Mutating a nanobody against a NitT/TauT family ATP-binding protein

The target is a NitT/TauT family transport system ATP-binding protein from [Pseudomonas] boreopolis, possibly a single domain of it: MLQLLRLAELEGGDLRLTATGQRFVEAGTDARKHLLSQQLATYVPLAAHIRRVLDDRASHQAPLSRFSDELEDHMSEDNAAQTLRAVISWARYGEYFAYDEQAGLLTLDNPT

The starting binder is a 122-residue nanobody: QVQLVESGGGSVQAGGSLRLSCAASGSISYIHLLGWYRQAPGKQRELVAAIISRRYINYADFVKGRFTISRDNAKNTVYLQMNSLKPEDTAVYYCKAMIAKSKSYIGYSEYWGQGTQVTVSS

A model of the two together, with the target as the first chain:
């Protein structure tokens, strides 16, 4: 995750923080969440795709199956579920988008 | 599959302006990111500005207010207008594209231009 989000990189076999990673470690809670959402949008295309679909809908909501059906064209059902679970976990922390597990709905509280 | 061609670099006095262009050609369906990175001597390559998901704009903190990214929708060309340039903006500027392999945005390819030098004299 750290390398995918450009918060860390390998240098000579050692893991070290990028400038963005250093800011993330030093930030307070709100700044850290904002920085994570920026890195998700930039470096995780699936996360940005989900966010854009939600922004473009009048309801700012979509069922999880909207995205799992797309992924299952390219991977197993189990791998699709695992991939979405990981992205949702990251997005929840960064407040990039939300997931109502009881309703099975992805949602936005902060549409743009 | 995708080619990115930068232009518009050069030398300028501090306080001056430059406009960079990047033309994208080839298989450009499902563009996730089109934008600019830079690398100064002895530093890591870093984001300057990008258009993300054809809708969102992300600026690095150090360039907000001075640089403006824009695109020509008809030509698949992205521009970086750089105003109030400082000596610390001296770097090679690279165009970058991230293009998803499918509408799921799960697999993607990254493409870089050859880079264009920007030099800002004090």
């Amino acid at each position: 995750m750290l390398q995918l989000l450009r918060l860390a990189e390998l240098e000579g076999g050692d893991l070290r923080l990028t400038a963005t990673g250093q800011r993330f470690v030093e930030a307070g809670t709100d700044a850290r969440k904002h920085l994570l959402s920026q890195q998700l949008a930039t470096y995780v295309p699936l996360a940005a795709h989900i966010r854009r679909v939600l922004d473009d809908r009048a309801s700012h909501q979509a069922p999880l199956s909207r995205f799992s059906d797309e992924l299952e064209d390219h991977m197993s059902e189990d791998n699709a579920a695992q991939t979405l679970r990981a992205v949702i976990s990251w997005a929840r922390y960064g407040e990039y988008f939300a997931y109502d597990e009881q309703a099975g709905l992805l949602t936005l509280d902060n549409p743009t | 599959q995708v080619q990115l061609v930068e232009s518009g670099g050069g030398s300028v006095q501090a306080g001056g302006s430059l406009r960079l262009s990047c033309a994208a050609s080839g298989s450009i369906s499902y563009i996730h990111l089109l934008g600019w990175y830079r690398q100064a001597p002895g530093k890591q390559r870093e984001l300057v500005a990008a258009i993300i998901s054809r809708r969102y704009i992300n600026y690095a903190d150090f360039v907000k207010g001075r640089f403006t990214i824009s695109r020509d929708n008809a030509k698949n060309t992205v521009y970086l207008q750089m105003n109030s340039l400082k000596p610390e903006d001296t770097a090679v500027y690279y165009c970058k594209a991230m293009i998803a392999k499918s509408k799921s945005y799960i697999g993607y390819s990254e493409y870089w231009g050859q880079g264009t030098q920007v030099t800002v004299s004090s």

The site is mostly helical. It takes in the target's A41 to H49, the charged R52, D55 and D56, a patch around L71 and H74, and R6 near the N-terminus. The nanobody reaches it with its three binding loops, CDR1, CDR2 and CDR3. Numbering runs sequentially along each chain and follows no antibody scheme.

Every structure and every change in binding here is computed, and none is measured. Each round mutates the nanobody and compares the result with the parent sequence, the best design up to that point.

Round 1. Does predicted binding rise after Y105T in CDR3? Result: No, it falls sharply. In the parent, Y105 lies against the target's P45 and H49, and its backbone hydrogen-bonds to that of target L46. The variant cannot be placed reliably on the target. Threonine is much shorter than tyrosine, so the likely cost is the ring's packing, with nothing here to replace it.

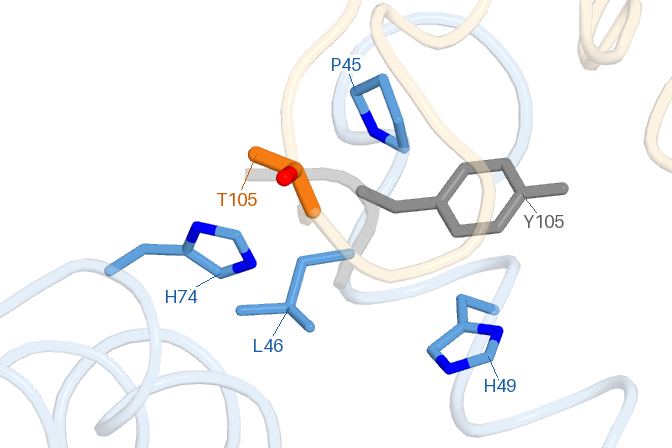
Y105T is overlaid on the parent's pose near target P45, L46, H49 and H74, with the old side chain gray, the new one orange and target residues blue. In every panel, a dashed line is a polar contact in that particular model; the text follows the consensus of the predictions, so the two can differ.

Round 2. Is predicted binding up, down or flat after K96L and Y108W in CDR3? Result: Far down. The parent's K96 sits near the target's R6, another positive charge, while Y108 rests on target P45. Removing a repulsion and enlarging a ring both sound helpful, yet no dependable complex emerges. Tryptophan may be too bulky, or the loop may need its lysine; the pair cannot tell us which.

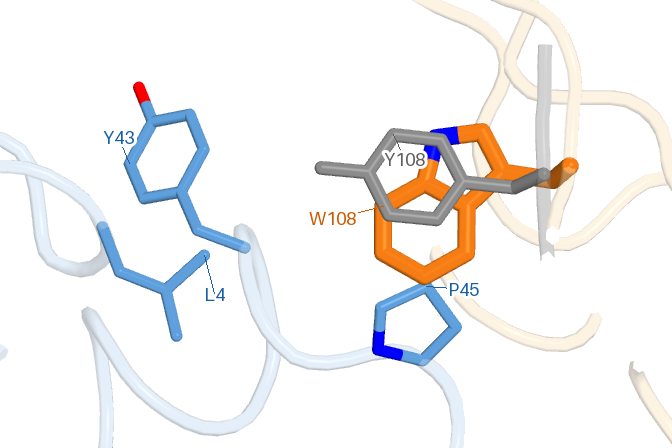
Y108W is overlaid on the parent's pose near target L4, Y43 and P45.

Round 3. With S104Y and Y105T in CDR3, would you expect a stronger or weaker binder? Result: Stronger, in the prediction. S104 touches only the target's H74, whereas Y104 spreads across H49, E70, L71 and H74. T105 gives up the old ring's packing but keeps the backbone bond to target L46. Since Y105T alone does badly in round 1, the new tyrosine probably drives the gain, taking over H49 and reaching the neighboring patch too. Both mutations enter the parent sequence.

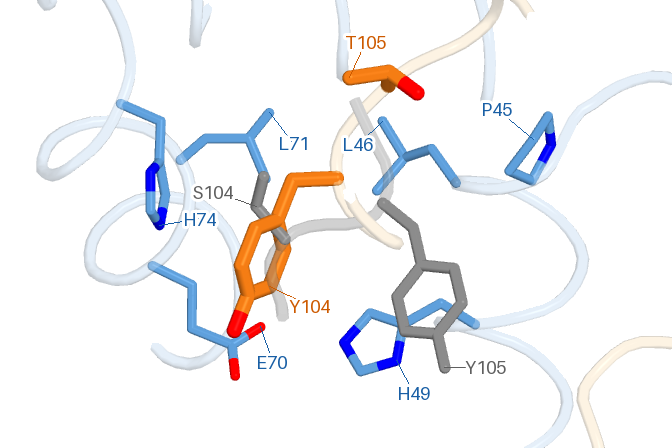
S104Y and Y105T are shown with target P45, L46, H49, E70, L71 and H74.

Round 4. Is the variant with Y56W in CDR2 and K103N in CDR3 expected to bind less well than the parent? Result: Yes, much weaker binding is predicted. Y56 packs against the target's R52 and D55 and hydrogen-bonds to D55. W56 lies against A48, R51 and R52 instead, without that bond, and the binder's R55 loses its links to target R52, D55 and T112. N103 keeps the lysine's contact with target H49, adds a hydrogen bond there and removes a positive charge near R52. The disturbance in CDR2 looks the likelier cause, though neither mutation is tested alone.

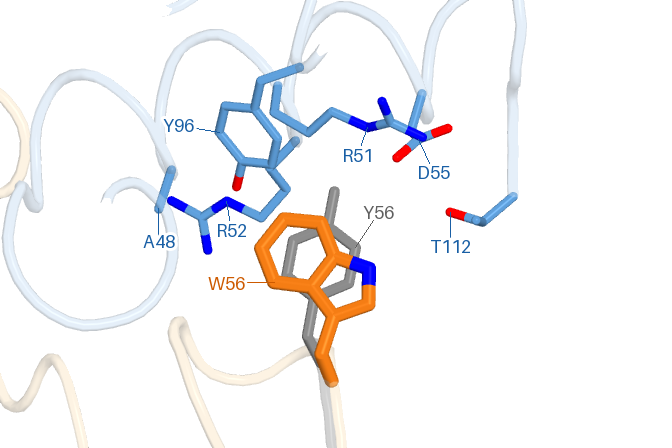
Y56W is shown with target A48, R51, R52, D55 and T112.

Round 5. Assume I99V is introduced in CDR3. Is binding predicted to drop? Result: No, it is predicted to stay about level. Neither isoleucine nor the slightly smaller valine makes lasting contact with the target. The salt bridge from the binder's R55 to target D55 disappears at little apparent cost. The parent keeps I99.

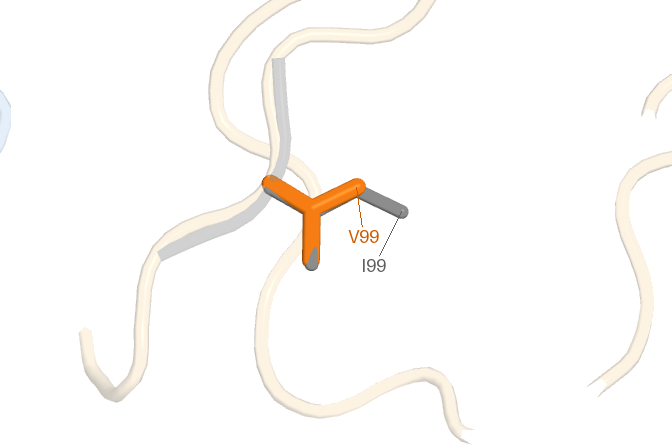
I99V is shown, with no target residue near enough to draw.

Round 6. Is Y30P in CDR1 predicted to be a gain-of-affinity mutation? Result: No, it greatly reduces predicted affinity. In the current parent, Y30 hydrogen-bonds to the target's R52; with proline, the model finds no convincing binding arrangement. Proline has no hydroxyl to offer and restricts the backbone, so both the lost bond and a reshaped loop may contribute.

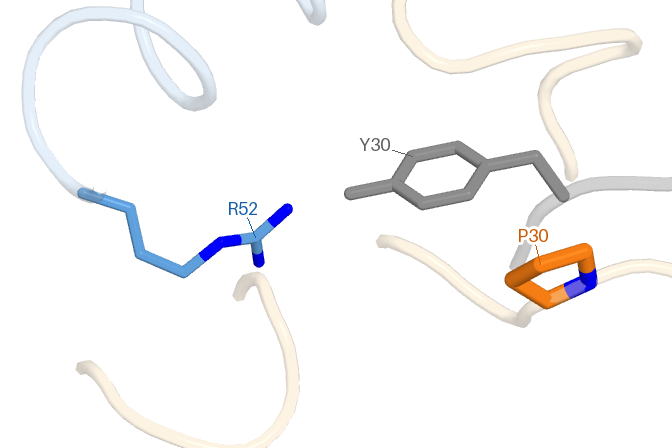
Y30P is shown with target R52.

Round 7. Does predicted binding rise after Y56L in CDR2 and K103R in CDR3? Result: No, it falls steeply, and the nanobody's placement becomes uncertain. Leucine cannot reproduce the hydrogen bond from Y56 to the target's D55. Arginine preserves the positive charge that K103 holds beside target H49 and R52. Either could hurt, although this round and round 4 both remove the hydroxyl of Y56, which suggests that it matters.

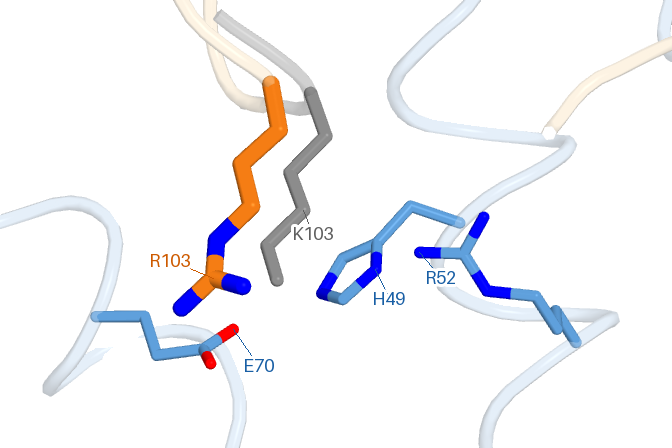
K103R is overlaid on the parent's pose near target H49, R52 and E70.

Round 8. Up, down or flat: where does predicted binding go after L33I in CDR1 and S53Y in CDR2? Result: A long way down. L33 only grazes the target's T42, while I33 packs against T42 and Y43. Y53 covers target A48, H49 and R52 but loses the serine's hydrogen bonds to R52. The binder's H32 also loses its bond to target A41, and its R55 loses the salt bridges to target D55 and D56. The added packing seems a poor trade for these polar links, though the blame cannot be divided between the mutations.

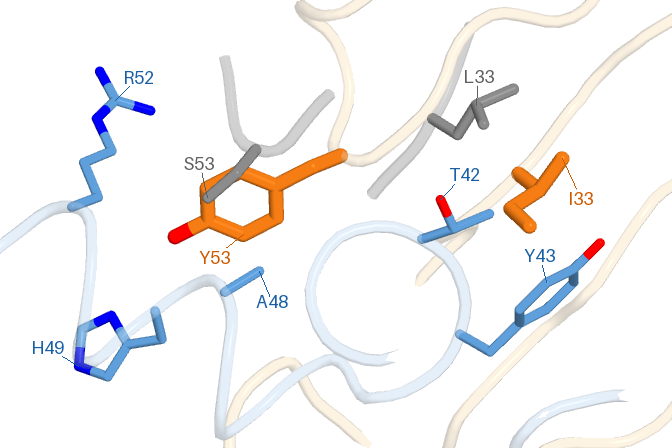
S53Y and L33I are shown with target T42, Y43, A48, H49 and R52.

Round 9. If Y104D is made in CDR3, is the modelled binder stronger or weaker? Result: Much weaker, with no trustworthy pose. Y104 spans the target's H49, E70, L71 and H74. Aspartate is too short to cover that surface and would bring a negative charge near E70. This single mutation supports the reading that the tyrosine drives the gain in round 3.

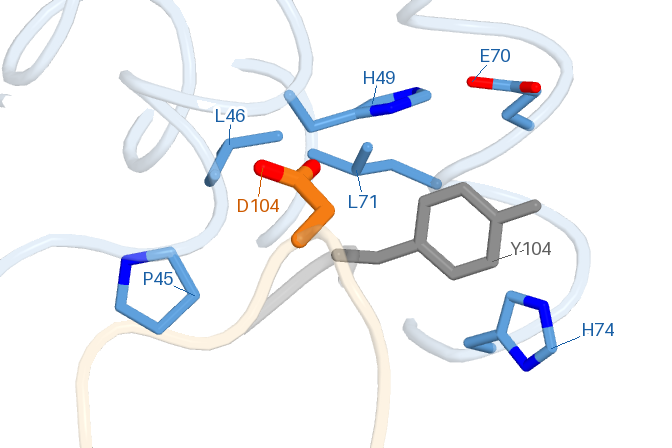
Y104D is overlaid on the parent's pose near target H49, E70, L71 and H74.

Round 10. Is the variant with K103P and G107D, both in CDR3, expected to bind less well than the parent? Result: No, better binding is predicted. P103 keeps the contact with the target's H49 and removes the lysine's charge near R52. D107, like the glycine before it, just brushes target P45. The binder's S53 and Y108 gain packing on target A48 and P45 respectively, while its A100 and I106 lose some. Less repulsion and a stiffer loop are plausible reasons, but neither mutation can claim the credit alone. Both are carried forward.

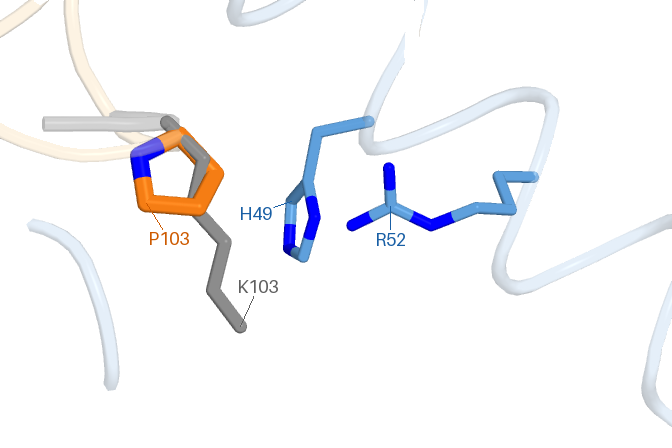
K103P is shown with target H49 and R52.

Round 11. Suppose S53M is introduced in CDR2. Is binding predicted to drop? Result: Yes, by a wide margin. Methionine keeps the backbone hydrogen bond to the target's R52 and extends the packing from A48 to H49 and R52, but the serine's side-chain bond to R52 is gone. The binder's R55 also comes close to the like-charged R52. Together with round 8, this suggests that a small hydroxyl suits the position better than bulk.

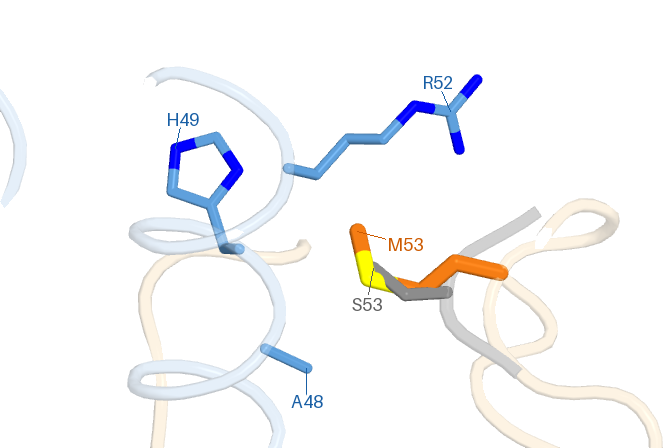
S53M is shown with target A48, H49 and R52.

Round 12. Do Y30D in CDR1 and T105R in CDR3 bring a predicted gain of affinity? Result: No, they bring a large predicted loss. Aspartate might seem a natural partner for the target's R52, but D30 makes no lasting contact where Y30 makes a hydrogen bond, perhaps because it is too short. R105 merely keeps the backbone bond to target L46, and the binder's R55 loses contacts with target R52 and D55. Losing Y30 fits round 6, although R105 may share the blame.

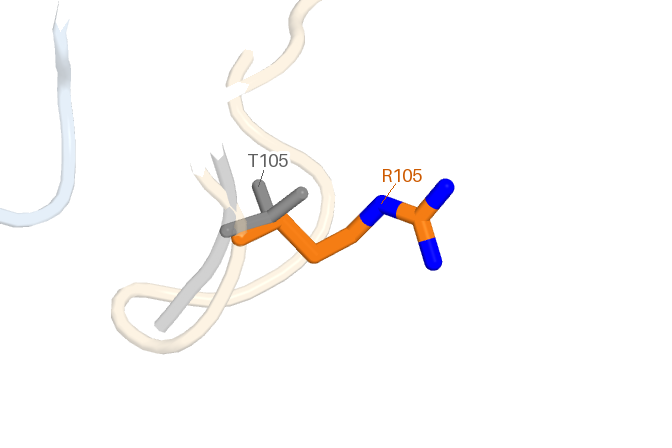
T105R is shown, with no target residue near enough to draw.

Round 13. Does predicted binding rise after R55E in CDR2 and A100M in CDR3? Result: No, it drops heavily, and no reliable complex is found. The parent's R55 forms salt bridges with the target's D55 and D56 and hydrogen-bonds to the backbone of T112. Glutamate would face those acids with a negative charge of its own. That is the obvious suspect, but methionine could also crowd the spot where A100 lightly meets target P45.

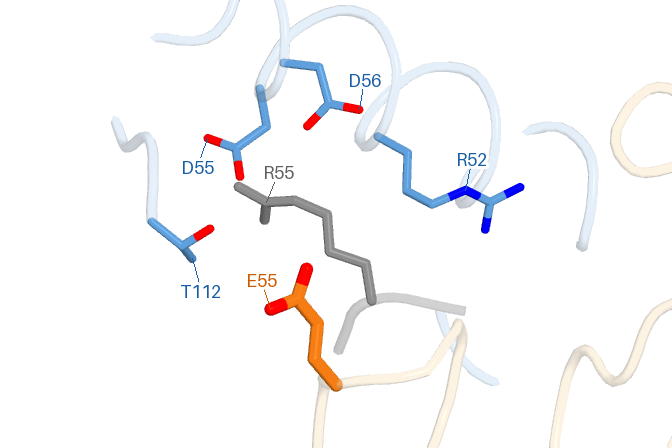
R55E is shown with target R52, D55, D56 and T112.

Round 14. Is predicted binding up, down or flat after Y108V in CDR3? Result: Up. Y108 hydrogen-bonds to the target's R6 and packs against Y43 and P45, and valine keeps only the P45 contact. The gains come elsewhere in the binder: M98 meets target T42, I106 regains L46, and Y104 adds a hydrogen bond to E70. The smaller side chain may let the loop settle more closely. V108 joins the parent sequence.

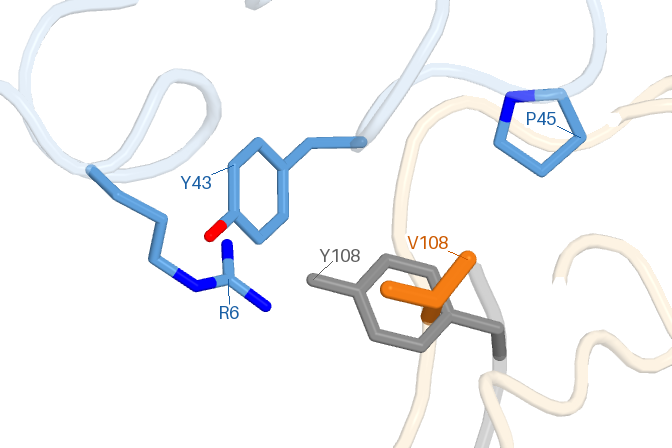
Y108V is shown with target R6, Y43 and P45.

Round 15. With H32N in CDR1 and P103I in CDR3, would you expect a stronger or weaker binder? Result: Far weaker, in the prediction. N32 keeps the histidine's bonds to the backbone of target A41 and T42 and its packing on P45. I103 likewise keeps the proline's contacts with target L46 and H49. The binder's Y104 loses target H49 and its E110 loses the salt bridge to R6, but other contacts appear, so the contacts do not readily explain so large a fall.

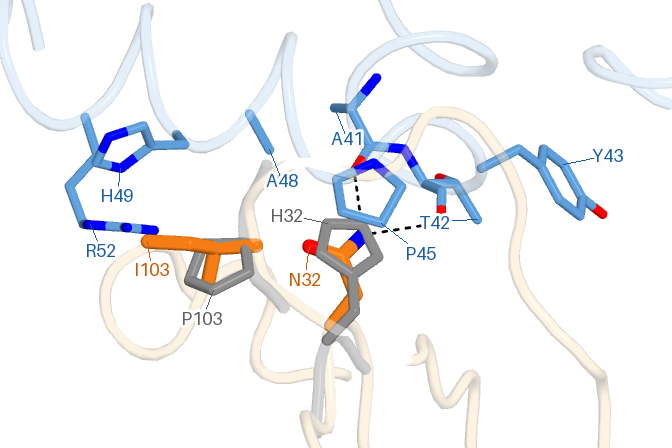
H32N and P103I are shown with target A41, T42, P45 and H49.

Round 16. Is the variant with Y104N and V108G, both in CDR3, expected to bind less well than the parent? Result: Yes, far weaker binding is predicted, and the pose is uncertain. Asparagine cannot match the tyrosine's reach across the target's H49, E70, L71 and H74, and glycine has no side chain to rest on target P45. Read beside round 9, this hints that position 104 needs the ring even when the replacement is uncharged, though V108G may contribute.

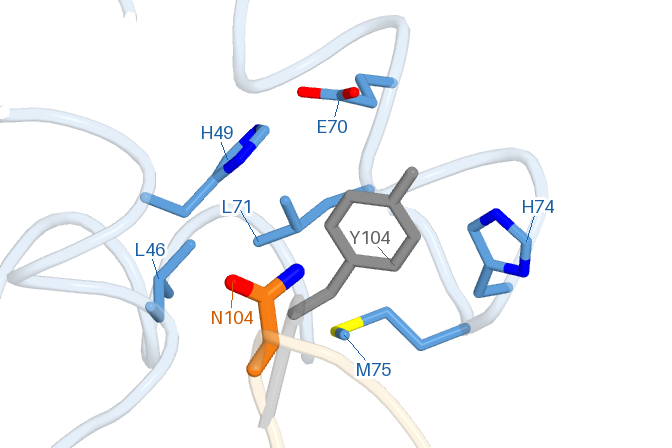
Y104N is overlaid on the parent's pose near target H49, E70, L71 and H74.

Round 17. Assume L33P in CDR1 and E110D in CDR3 are introduced. Is binding predicted to drop? Result: Yes, severely, with no well-defined complex. L33 hardly meets the target's T42, but proline could distort the backbone beside the binder's H32. Aspartate keeps the charge of E110 yet may be too short for its salt bridge to target R6. The two effects cannot be separated.

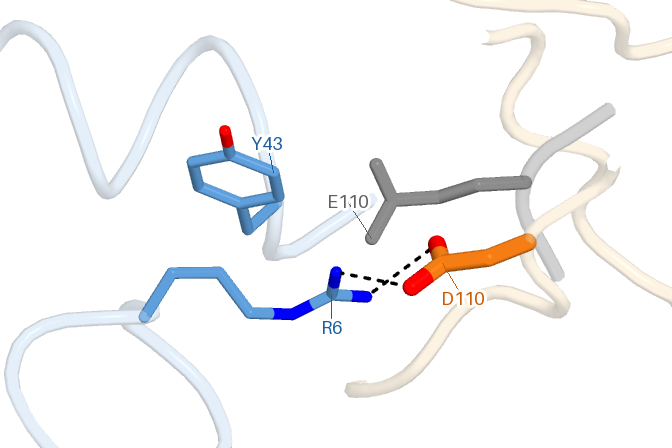
E110D is shown with target R6 and Y43.

The best design overall comes from round 14 and carries K103P, S104Y, Y105T, G107D and Y108V, all in CDR3. Its modelled interface is confident, and it is predicted to bind far better than the starting nanobody: QVQLVESGGGSVQAGGSLRLSCAASGSISYIHLLGWYRQAPGKQRELVAAIISRRYINYADFVKGRFTISRDNAKNTVYLQMNSLKPEDTAVYYCKAMIAKSPYTIDVSEYWGQGTQVTVSS

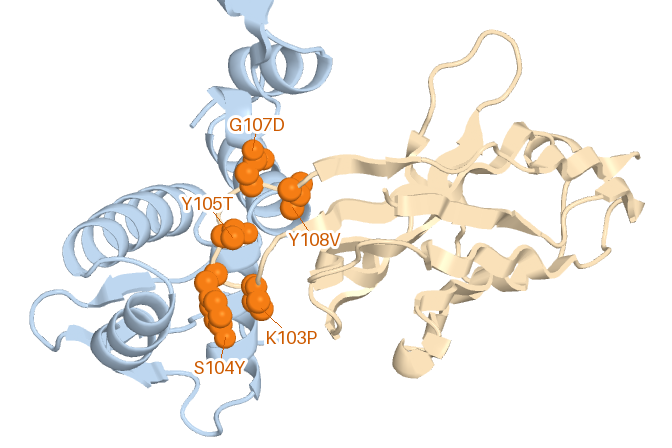
The final complex has the target in pale blue and the binder in pale orange, with orange spheres marking the side chains that differ from the start.

What does this target want from a binder? In CDR3, the predictions favor a tyrosine at 104 lying across the target's H49, E70, L71 and H74, with threonine accepted at 105 once that ring is present. They favor a compact valine at 108 against target P45, and proline at 103 together with aspartate at 107. In the final model, the binder's I106 rests on the hydrophobic L4, V44 and L46 of the target, while its D107 and E110 pair with target R6.

In CDR1 and CDR2, the predictions favor keeping the polar contacts: H32 to the backbone of target A41 and T42, a small S53 to target R52, a positive R55 to target D55 and D56, and Y56 to target D55. Y30 is also worth keeping, although its bond to target R52 is not among the final contacts. The evidence for H32, R55 and Y56 comes from paired mutations and is less certain.

The predictions argue against bulk at binder position 53, short polar residues at 104, proline at 30 and, probably, negative charge at 55. Extra packing is no guarantee of better predicted binding here, especially when it costs a hydrogen bond or salt bridge around the target's R52, D55 and D56.